# A helical minibinder against a halobacterial output domain

The starting design was a helical minibinder of 93 residues, and the model found no convincing way to seat it on its target, a Halobacterial output domain-containing protein. All the structures and binding effects described here were computed, not measured.

Target sequence: MTTDETPVHHGTLPEPTNLRDTLERAGIEHLDVDEERIVVIYQQAILMVTATDGQVTATQELEIELWEAAPHSTASDPESVLTSFTDELAAATGTPR

Starting design: SRRREELLRIMLRLIDKLIEIIENGEKIDKELIKYIIYSIVNKFVRAVGPEYSEELVEELKDYFEEKVDEAESYEDMAEVLKELKKVIEEFLQ

In silico complex, binder last:
Amino acid sequence: MTTDETPVHHGTLPEPTNLRDTLERAGIEHLDVDEERIVVIYQQAILMVTATDGQVTATQELEIELWEAAPHSTASDPESVLTSFTDELAAATGTPR
Amino acid sequence: SRRREELLRIMLRLIDKLIEIIENGEKIDKELIKYIIYSIVNKFVRAVGPEYSEELVEELKDYFEEKVDEAESYEDMAEVLKELKKVIEEFLQ
């Protein structure tokens, strides 16, 4: 049975992307876990980002799970944080809008 | 339980990575390390809660949160991480 309390967002980038380089370029704090996963600190939330079609150095398809919501002083909608992160990441992929 | 085991093993990999960063002398913000440790503790407690009493779960949480709060040096934080790793590994056994 699936749980509805743990939001997972599926993101597609406009082109195959070095996610690590993109996060660095965007100034988004992150820690490499392994070849397929990066922990990201975004708006005081902790996100687990998984490259589902390759490695973090060359991926176009991501799963983004909210591991920890921002602290109480900045409570926010989990889905909006995930969407905001995905949009910012896509903008940083070298195709600015 | 299979999902839980996978989650706990990802936590162990993250803990190992943080210990490695500290031991290699890489500069990472101490408050960021503490925040990640808090997050791992909270997620671990939620994952194992069905197996433990509410009282034990709260004691584990309070214990580690206090250890993180008291940690001042990178070495202190590495000690907390190693202790947390041990608890998670024991649960997996």
């Amino acid at each position: 049975m699936t749980t509805d309390e743990t939001p997972v967002h599926h993101g597609t980038l406009p082109e195959p992307t070095n996610l690590r380089d993109t996060l660095e370029r965007a100034g988004i704090e992150h820690l490499d876990v392994d070849e397929e996963r990066i922990v990201v600190i975004y708006q005081q939330a902790i996100l687990m980002v998984t490259a589902t079609d390759g490695q973090v150095t060359a991926t176009q398809e991501l799963e983004i799970e909210l591991w920890e919501a921002a602290p109480h002083s900045t409570a926010s909608d989990p889905e909006s944080v995930l969407t905001s992160f995905t949009d910012e990441l896509a903008a940083a992929t070298g195709t600015p809008r | 339980s299979r999902r839980r085991e996978e989650l706990l093993r990802i936590m162990l990999r993250l803990i190992d990575k943080l210990i490695e960063i500290i031991e290699n002398g890489e500069k990472i913000d101490k408050e960021l390390i503490k925040y990640i440790i808090y997050s791992i503790v909270n997620k671990f407690v939620r994952a194992v809660g069905p197996e433990y009493s509410e009282e034990l779960v709260e004691e584990l949480k309070d214990y580690f949160e206090e250890k993180v709060d008291e940690a001042e040096s990178y070495e202190d934080m590495a000690e907390v991480l190693k202790e947390l790793k041990k608890v998670i590994e024991e649960f997996l056994q």

## The binder's first two helices

The first mutant changed Y to M at position 35 and I to E at 36, both in helix 2 and neither with reliable contacts. Predicted recognition of the target was poorer. The binder remained without a settled pose, so no contact explained the drop.

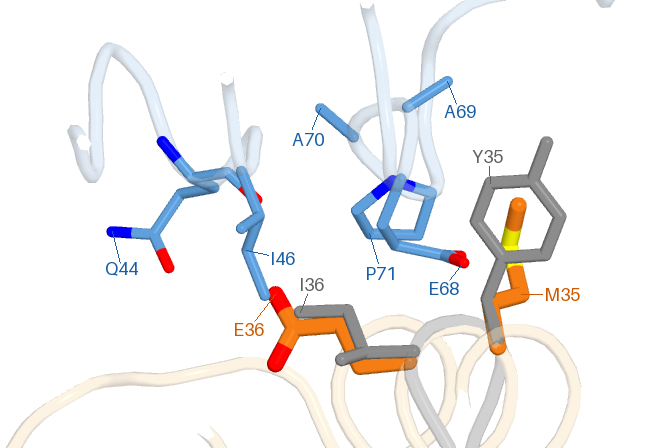
The Y35M and I36E replacements near target Q44, I46 and P71, with old side chains gray, new ones orange and target residues blue. Here and below, any dashes link polar atoms that lie close in one sampled model; a bond that most other predictions lack is treated as absent in the text.

Again from the start, with no contacts to go on, came R to F at position 3, I to M at 10, I to K at 28 and Y to F at 35. Modelled binding moved neither up nor down. The placement stayed uncertain, and the starting design remained the current lead.

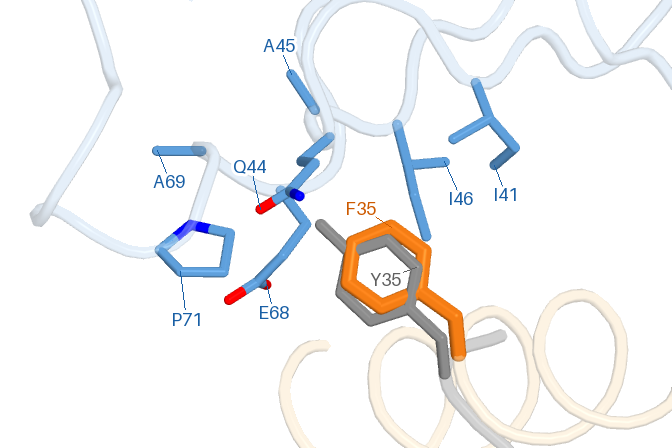
Y35F near target I41, Q44 and I46.

The next mutant changed R to A at position 13 in helix 1 and S to T at 73 in a loop, neither previously placed against the target. Predicted binding was greatly enhanced, and this became the current lead. The binder now had a defined pose, with A13 grazing target V33 and D34 and T73 making no persistent contact. Removing a long, charged side chain may have let helix 1 settle, though the replacements were not tested separately.

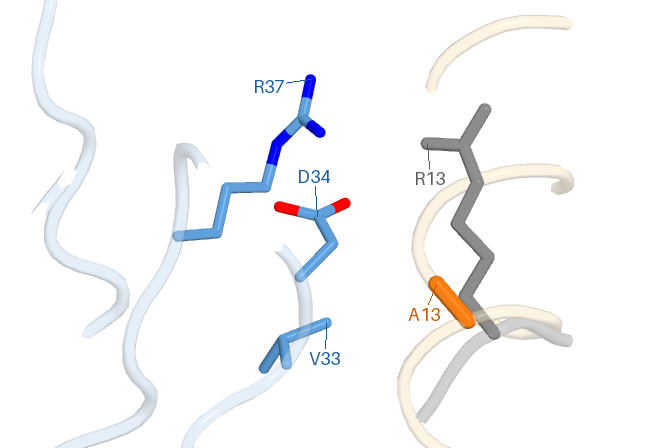
R13A near target V33, D34 and R37.

## The face against the target's strands

A to P at position 13 was combined with L to D at 14, Y to F at 35 and I to V at 36. Binder L14 had rested on target V33 and V39, while Y35 hydrogen-bonded to the backbone of Q44 and A69 and lay against I46, E68 and P71. A13 and I36 made only glancing contacts. The set was predicted to be highly detrimental. No reliable pose survived, plausibly because proline disrupts helices and aspartate suits a pair of valines poorly.

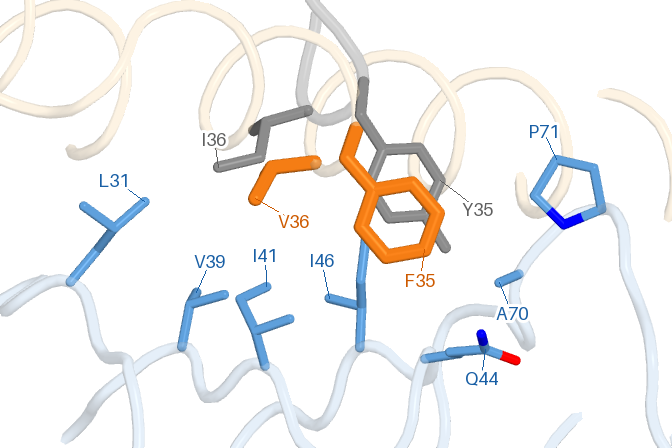
Y35F and I36V near target L31, I41, Q44 and I46.

Next came K to Q at position 17, where lysine lay against target D32 and V33, and I to L at 28, a loop residue brushing L31. Predicted recognition was intact but no better, so neither was kept. Q17 leaned on target L31 and L28 on E29, while binder A13 and L18 gained packing, apparently an even exchange.

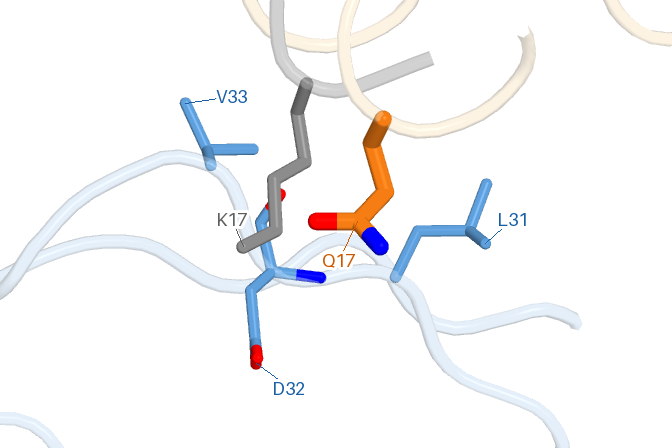
K17Q beside target L31, D32 and V33.

Another mutant changed M to I at position 11, Y to H at 35, I to L at 36 and K to P at 43. Binder M11 and K43 had both lain against target W67, with K43 also bonding to its backbone. Y35 had reached Q44 and A69, and I36 had skimmed L31 and I46. Modelled binding moved sharply downward. The pose became uncertain; proline in helix 2 was a likely contributor, though no replacement was isolated.

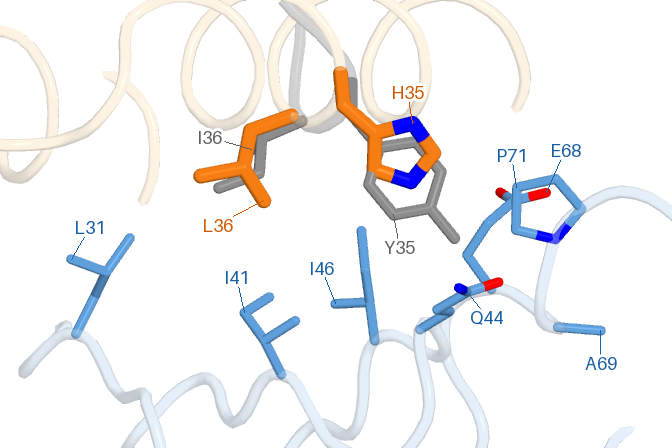
Y35H and I36L, superposed on the earlier pose near target I41, Q44 and I46.

L to V at position 7, I to W at 10, L to E at 14 and Y to F at 35 followed. Binder L7 and I10 had touched target W67, I10 also R37, and L14 the two valines, while Y35 made its backbone hydrogen bonds. Predicted binding was greatly diminished. The model could no longer place the binder, perhaps because a carboxylate again faced nonpolar surface, or because the tyrosine hydroxyl was gone.

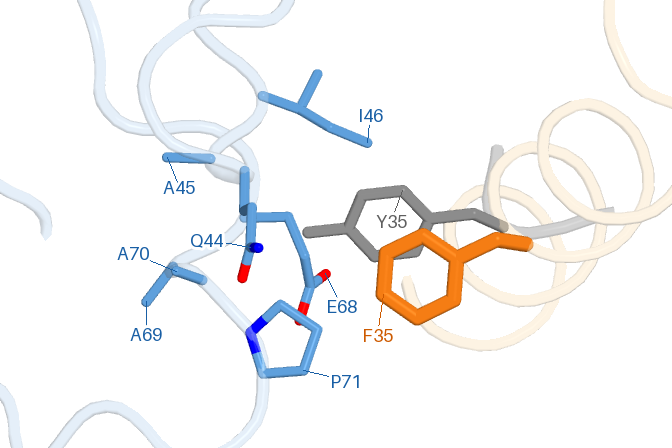
Y35F, superposed on the earlier pose near target Q44, I46 and A69.

## Helix 2, from target E29 to E68

One mutant combined E to M at position 6, L to S at 32, I to Y at 36 and S to Y at 39. Binder E6 had no lasting contact, L32 rested on target E29 and I41, I36 grazed L31 and I46, and S39 hydrogen-bonded to W67 and E68. The combination was likely very detrimental to binding, by the model's account. It left no dependable pose, and I suspect the tyrosines were too bulky for this face.

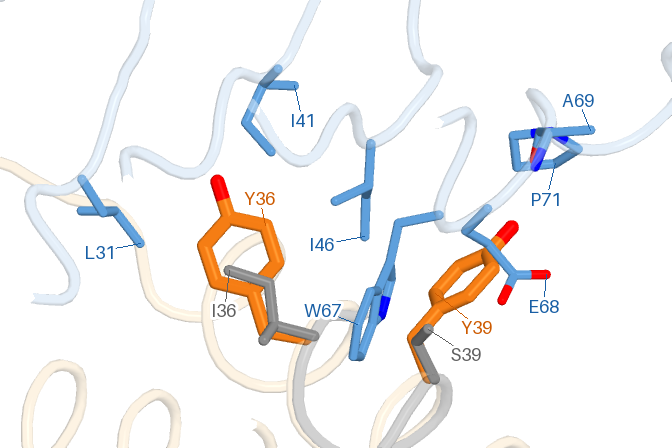
S39Y and I36Y, superposed on the earlier pose near target I46, W67 and E68.

S to A at position 39 then stood alone, removing the hydroxyl that bonded to target W67 and E68. Predicted recognition was better, and the mutant became the current lead. A39 sat against I46 and E68. Binder N42 gained a hydrogen bond to E68 and R3 a salt bridge to E65, although L7 lost its packing on W67 and K43 its bond to that backbone. Alanine favors helices, and its methyl group probably suited I46 better than a hydroxyl had.

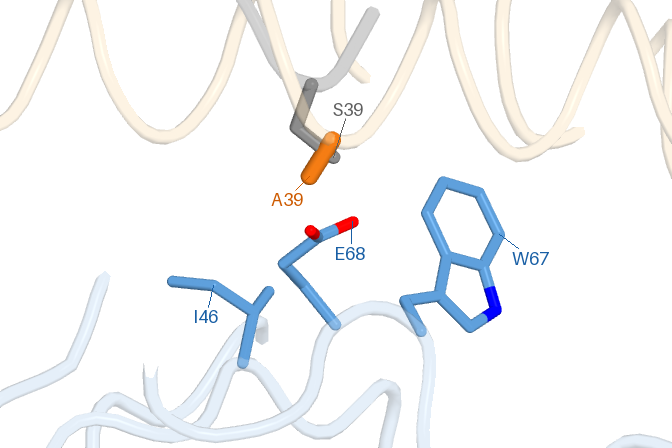
S39A beside target I46, W67 and E68.

R to H at position 3 was paired with L to T at 32. The arginine had formed the salt bridge with target E65, and the leucine had covered E29 and I41. Modelled binding moved downward. H3 found no stable partner and T32 kept only I41. New contacts elsewhere, including a salt bridge from binder E6 to target R37, apparently did not compensate.

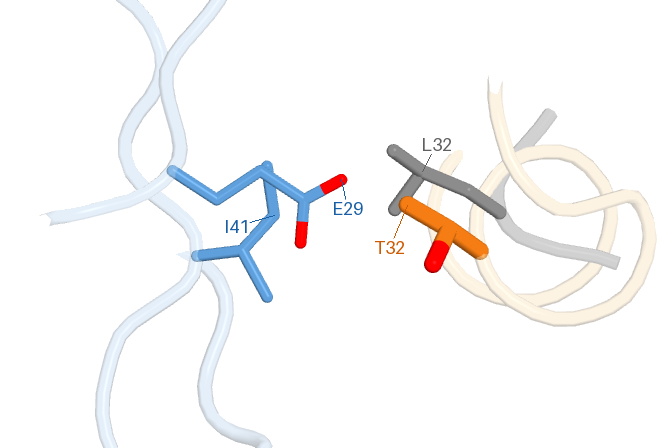
L32T beside target E29 and I41.

## The patch around target L31 and V33

The next mutant changed L to A at position 14, L to M at 18, I to L at 21 and L to R at 32. Binder L14 had covered target V33 and V39, L18 and I21 had met L31, and L32 had lain on E29 and I41. Predicted binding was greatly diminished. M18 and L21 still reached L31, and R32 even added a salt bridge to E29, but A14 scarcely reached V33. Lost nonpolar packing at 14 seemed the likeliest cause.

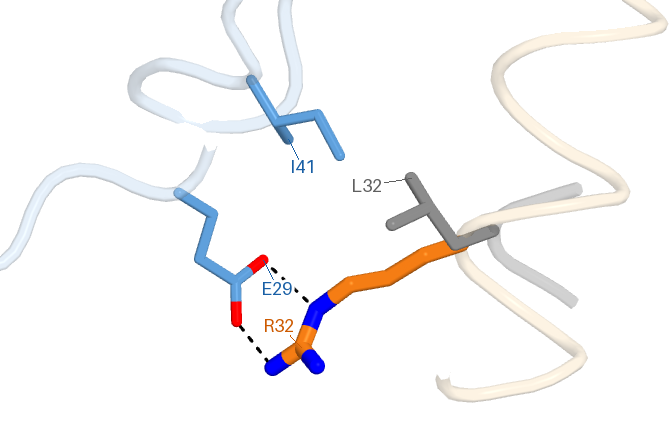
L32R beside target E29 and I41.

L to K at position 7, A to Y at 13, L to F at 18 and I to A at 36 came together. Of the old residues, only L18 had packed firmly, against target L31. The set was predicted to be strongly detrimental. Yet K7 paired with target E65, Y13 bonded to the backbone of D32 and V33, F18 reached I41 and A36 met I46. The larger rings may have disturbed helix 1, since binder R3, I10 and L14 lost their contacts with E65, R37 and V33, respectively.

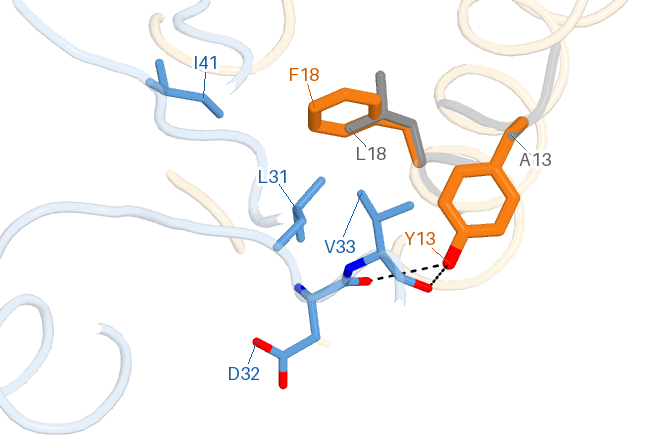
A13Y and L18F near target L31, D32, V33 and I41, with the earlier binder superposed.

## Around target E65 and W67

N to Y at position 42 accompanied K to V at 43. Binder N42 had hydrogen-bonded to target E68, while K43 formed salt bridges with D4 and E65, bonded to T6 and lay on W67. Predicted recognition was much poorer. The pose was no longer credible, perhaps because both polar anchors went at once.

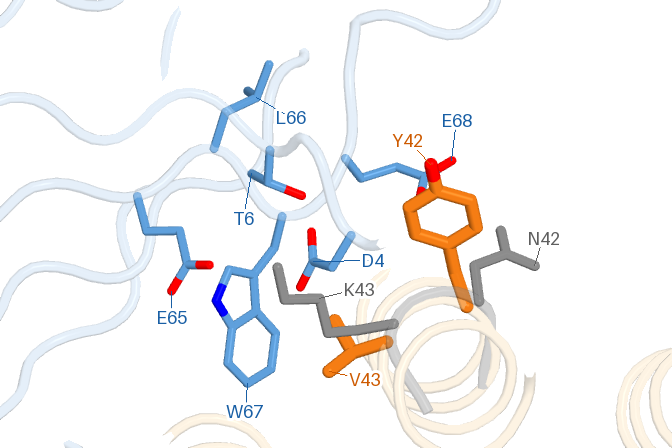
K43V and N42Y, superposed on the earlier pose near target E65, W67 and E68.

K to Q at position 43, by itself, took the charge away from target D4 and E65. Modelled binding moved downward. Q43 kept the T6 bond and W67 packing and added a bond to the W67 backbone, which apparently fell short of replacing the salt bridges.

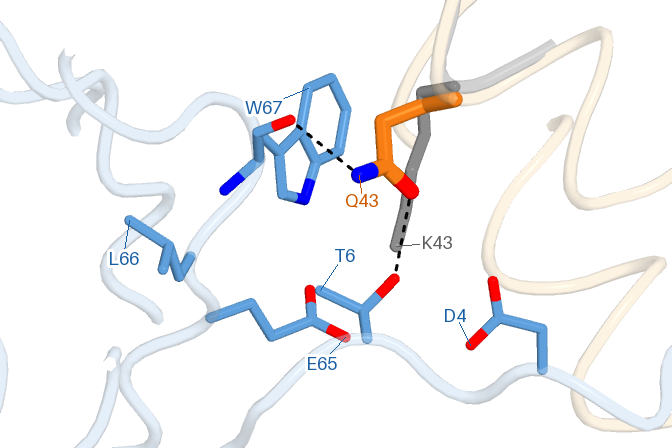
K43Q beside target D4, T6, E65 and W67.

## The two ends of the interface

A further mutant changed L to V at position 14, I to L at 28, L to S at 32 and P to K at 50. Binder L14 had packed against target V33 and V39, and L32 against E29 and I41; I28 had only brushed L31, and P50 the target's N-terminus. Predicted binding was enhanced, making this the current lead.

V14 held both valines, while K50 had no regular partner. L28 lay against target E29, S32 hydrogen-bonded to it while still touching I41, and the backbone of binder D29 bonded to it too. This grip on E29 may have outweighed losses such as the R3 salt bridge, but no single replacement could be credited.

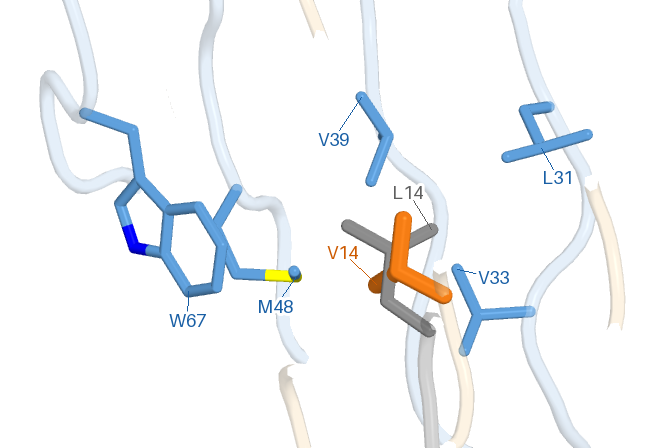
L14V near target V33, V39 and M48.

K to Q at position 43 returned in this background, where the lysine paired with target E65 and lay on W67. This time it was predicted to be neutral, and it was not kept. Q43 bonded to T6 and the W67 backbone, and binder R46 also reached T6. The lysine had lacked its D4 and T6 contacts here, so there was probably less to lose.

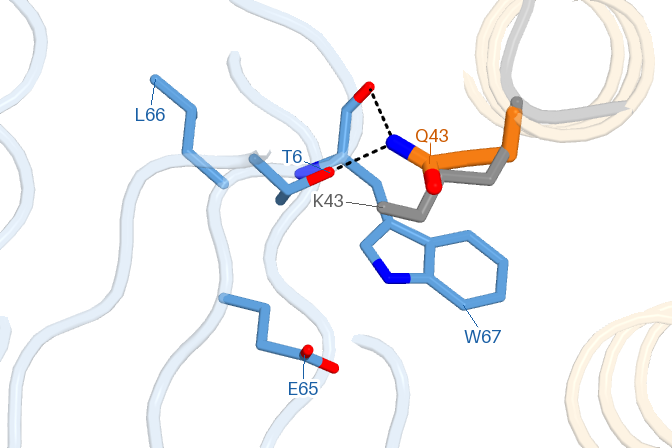
K43Q beside target T6, E65 and W67.

In the loop, L to D at position 28 and D to S at 29 altered the residues that packed against target E29 and bonded to it through the backbone. Predicted recognition was poorer. D28 put a negative charge beside that glutamate, S29 hardly touched it, and binder S32 slipped off I41. Repulsion and the lost bond were both plausible causes.

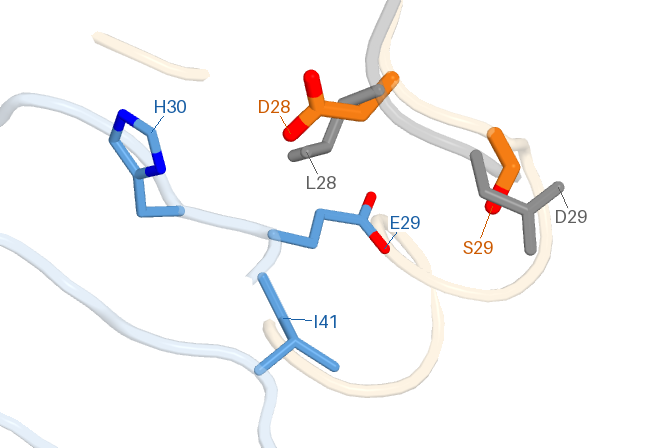
L28D and D29S near target E29, H30 and I41.

I to M at position 10, L to F at 18, D to N at 29 and K to E at 43 were then combined. Binder I10 had touched target R37 and W67, L18 had met L31, D29 had bonded to E29, and K43 had paired with E65. Modelled binding moved steeply downward. The binder shifted: M10 reached M48, F18 stayed on L31 and E43 bonded to T6, but the E65 salt bridge vanished and contacts with E29, V33 and I46 thinned. Reversing the charge beside an acidic patch probably contributed.

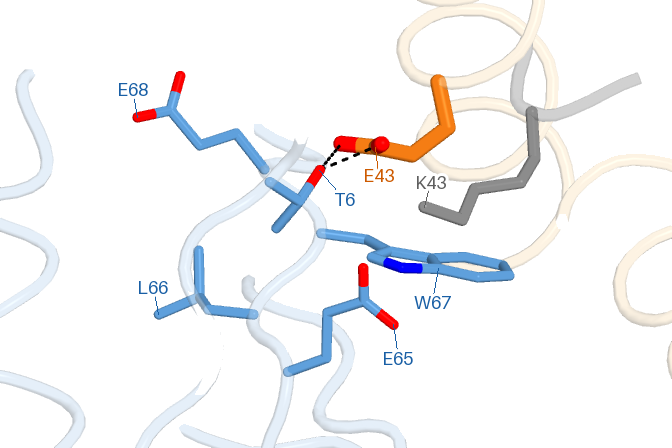
K43E near target T6, E65, W67 and E68.

## What the target wants

The best design carried R13A, L14V, I28L, L32S, S39A, P50K and S73T. It had a confidently modelled interface and was predicted to bind far better than the start.

Final design: SRRREELLRIMLAVIDKLIEIIENGEKLDKESIKYIIYAIVNKFVRAVGKEYSEELVEELKDYFEEKVDEAETYEDMAEVLKELKKVIEEFLQ

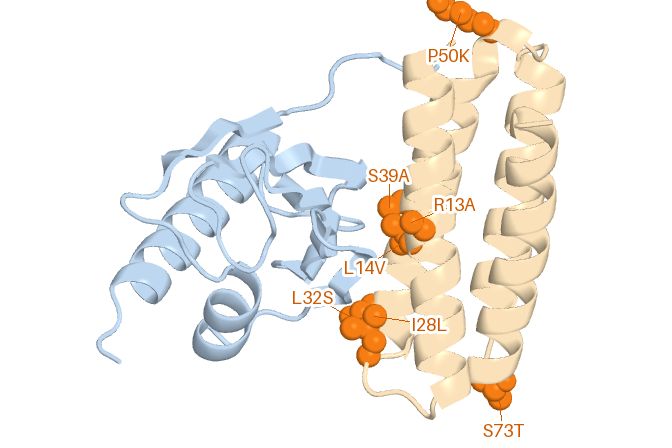
The final complex, with the target pale blue, the binder pale orange and side chains that differ from the start as orange spheres.

The predictions favored a nonpolar core across the target's strands. On helix 1, binder I10 and M11 covered target W67, leucine or valine at 14 met V33 and V39, and L18 and I21 covered L31. On helix 2, Y35 lay against Q44, I46 and P71, I36 against V39 and I41, and alanine outdid serine at 39. The favored designs also had alanine at 13.

At the acidic rims, the predictions favored polar partners: binder S32 and the D29 backbone for target E29, supported by L28 packing; N42 for E68; and lysine at 43 for E65, with glutamine matching it in only one background.

The features to avoid, judged mostly from combined replacements, were helical prolines, acids at 14, 28 or 43, alanine at 14, and large aromatics at 10, 13, 18, 36, 39 or 42. Added salt bridges did not rescue predicted binding when core packing was lost.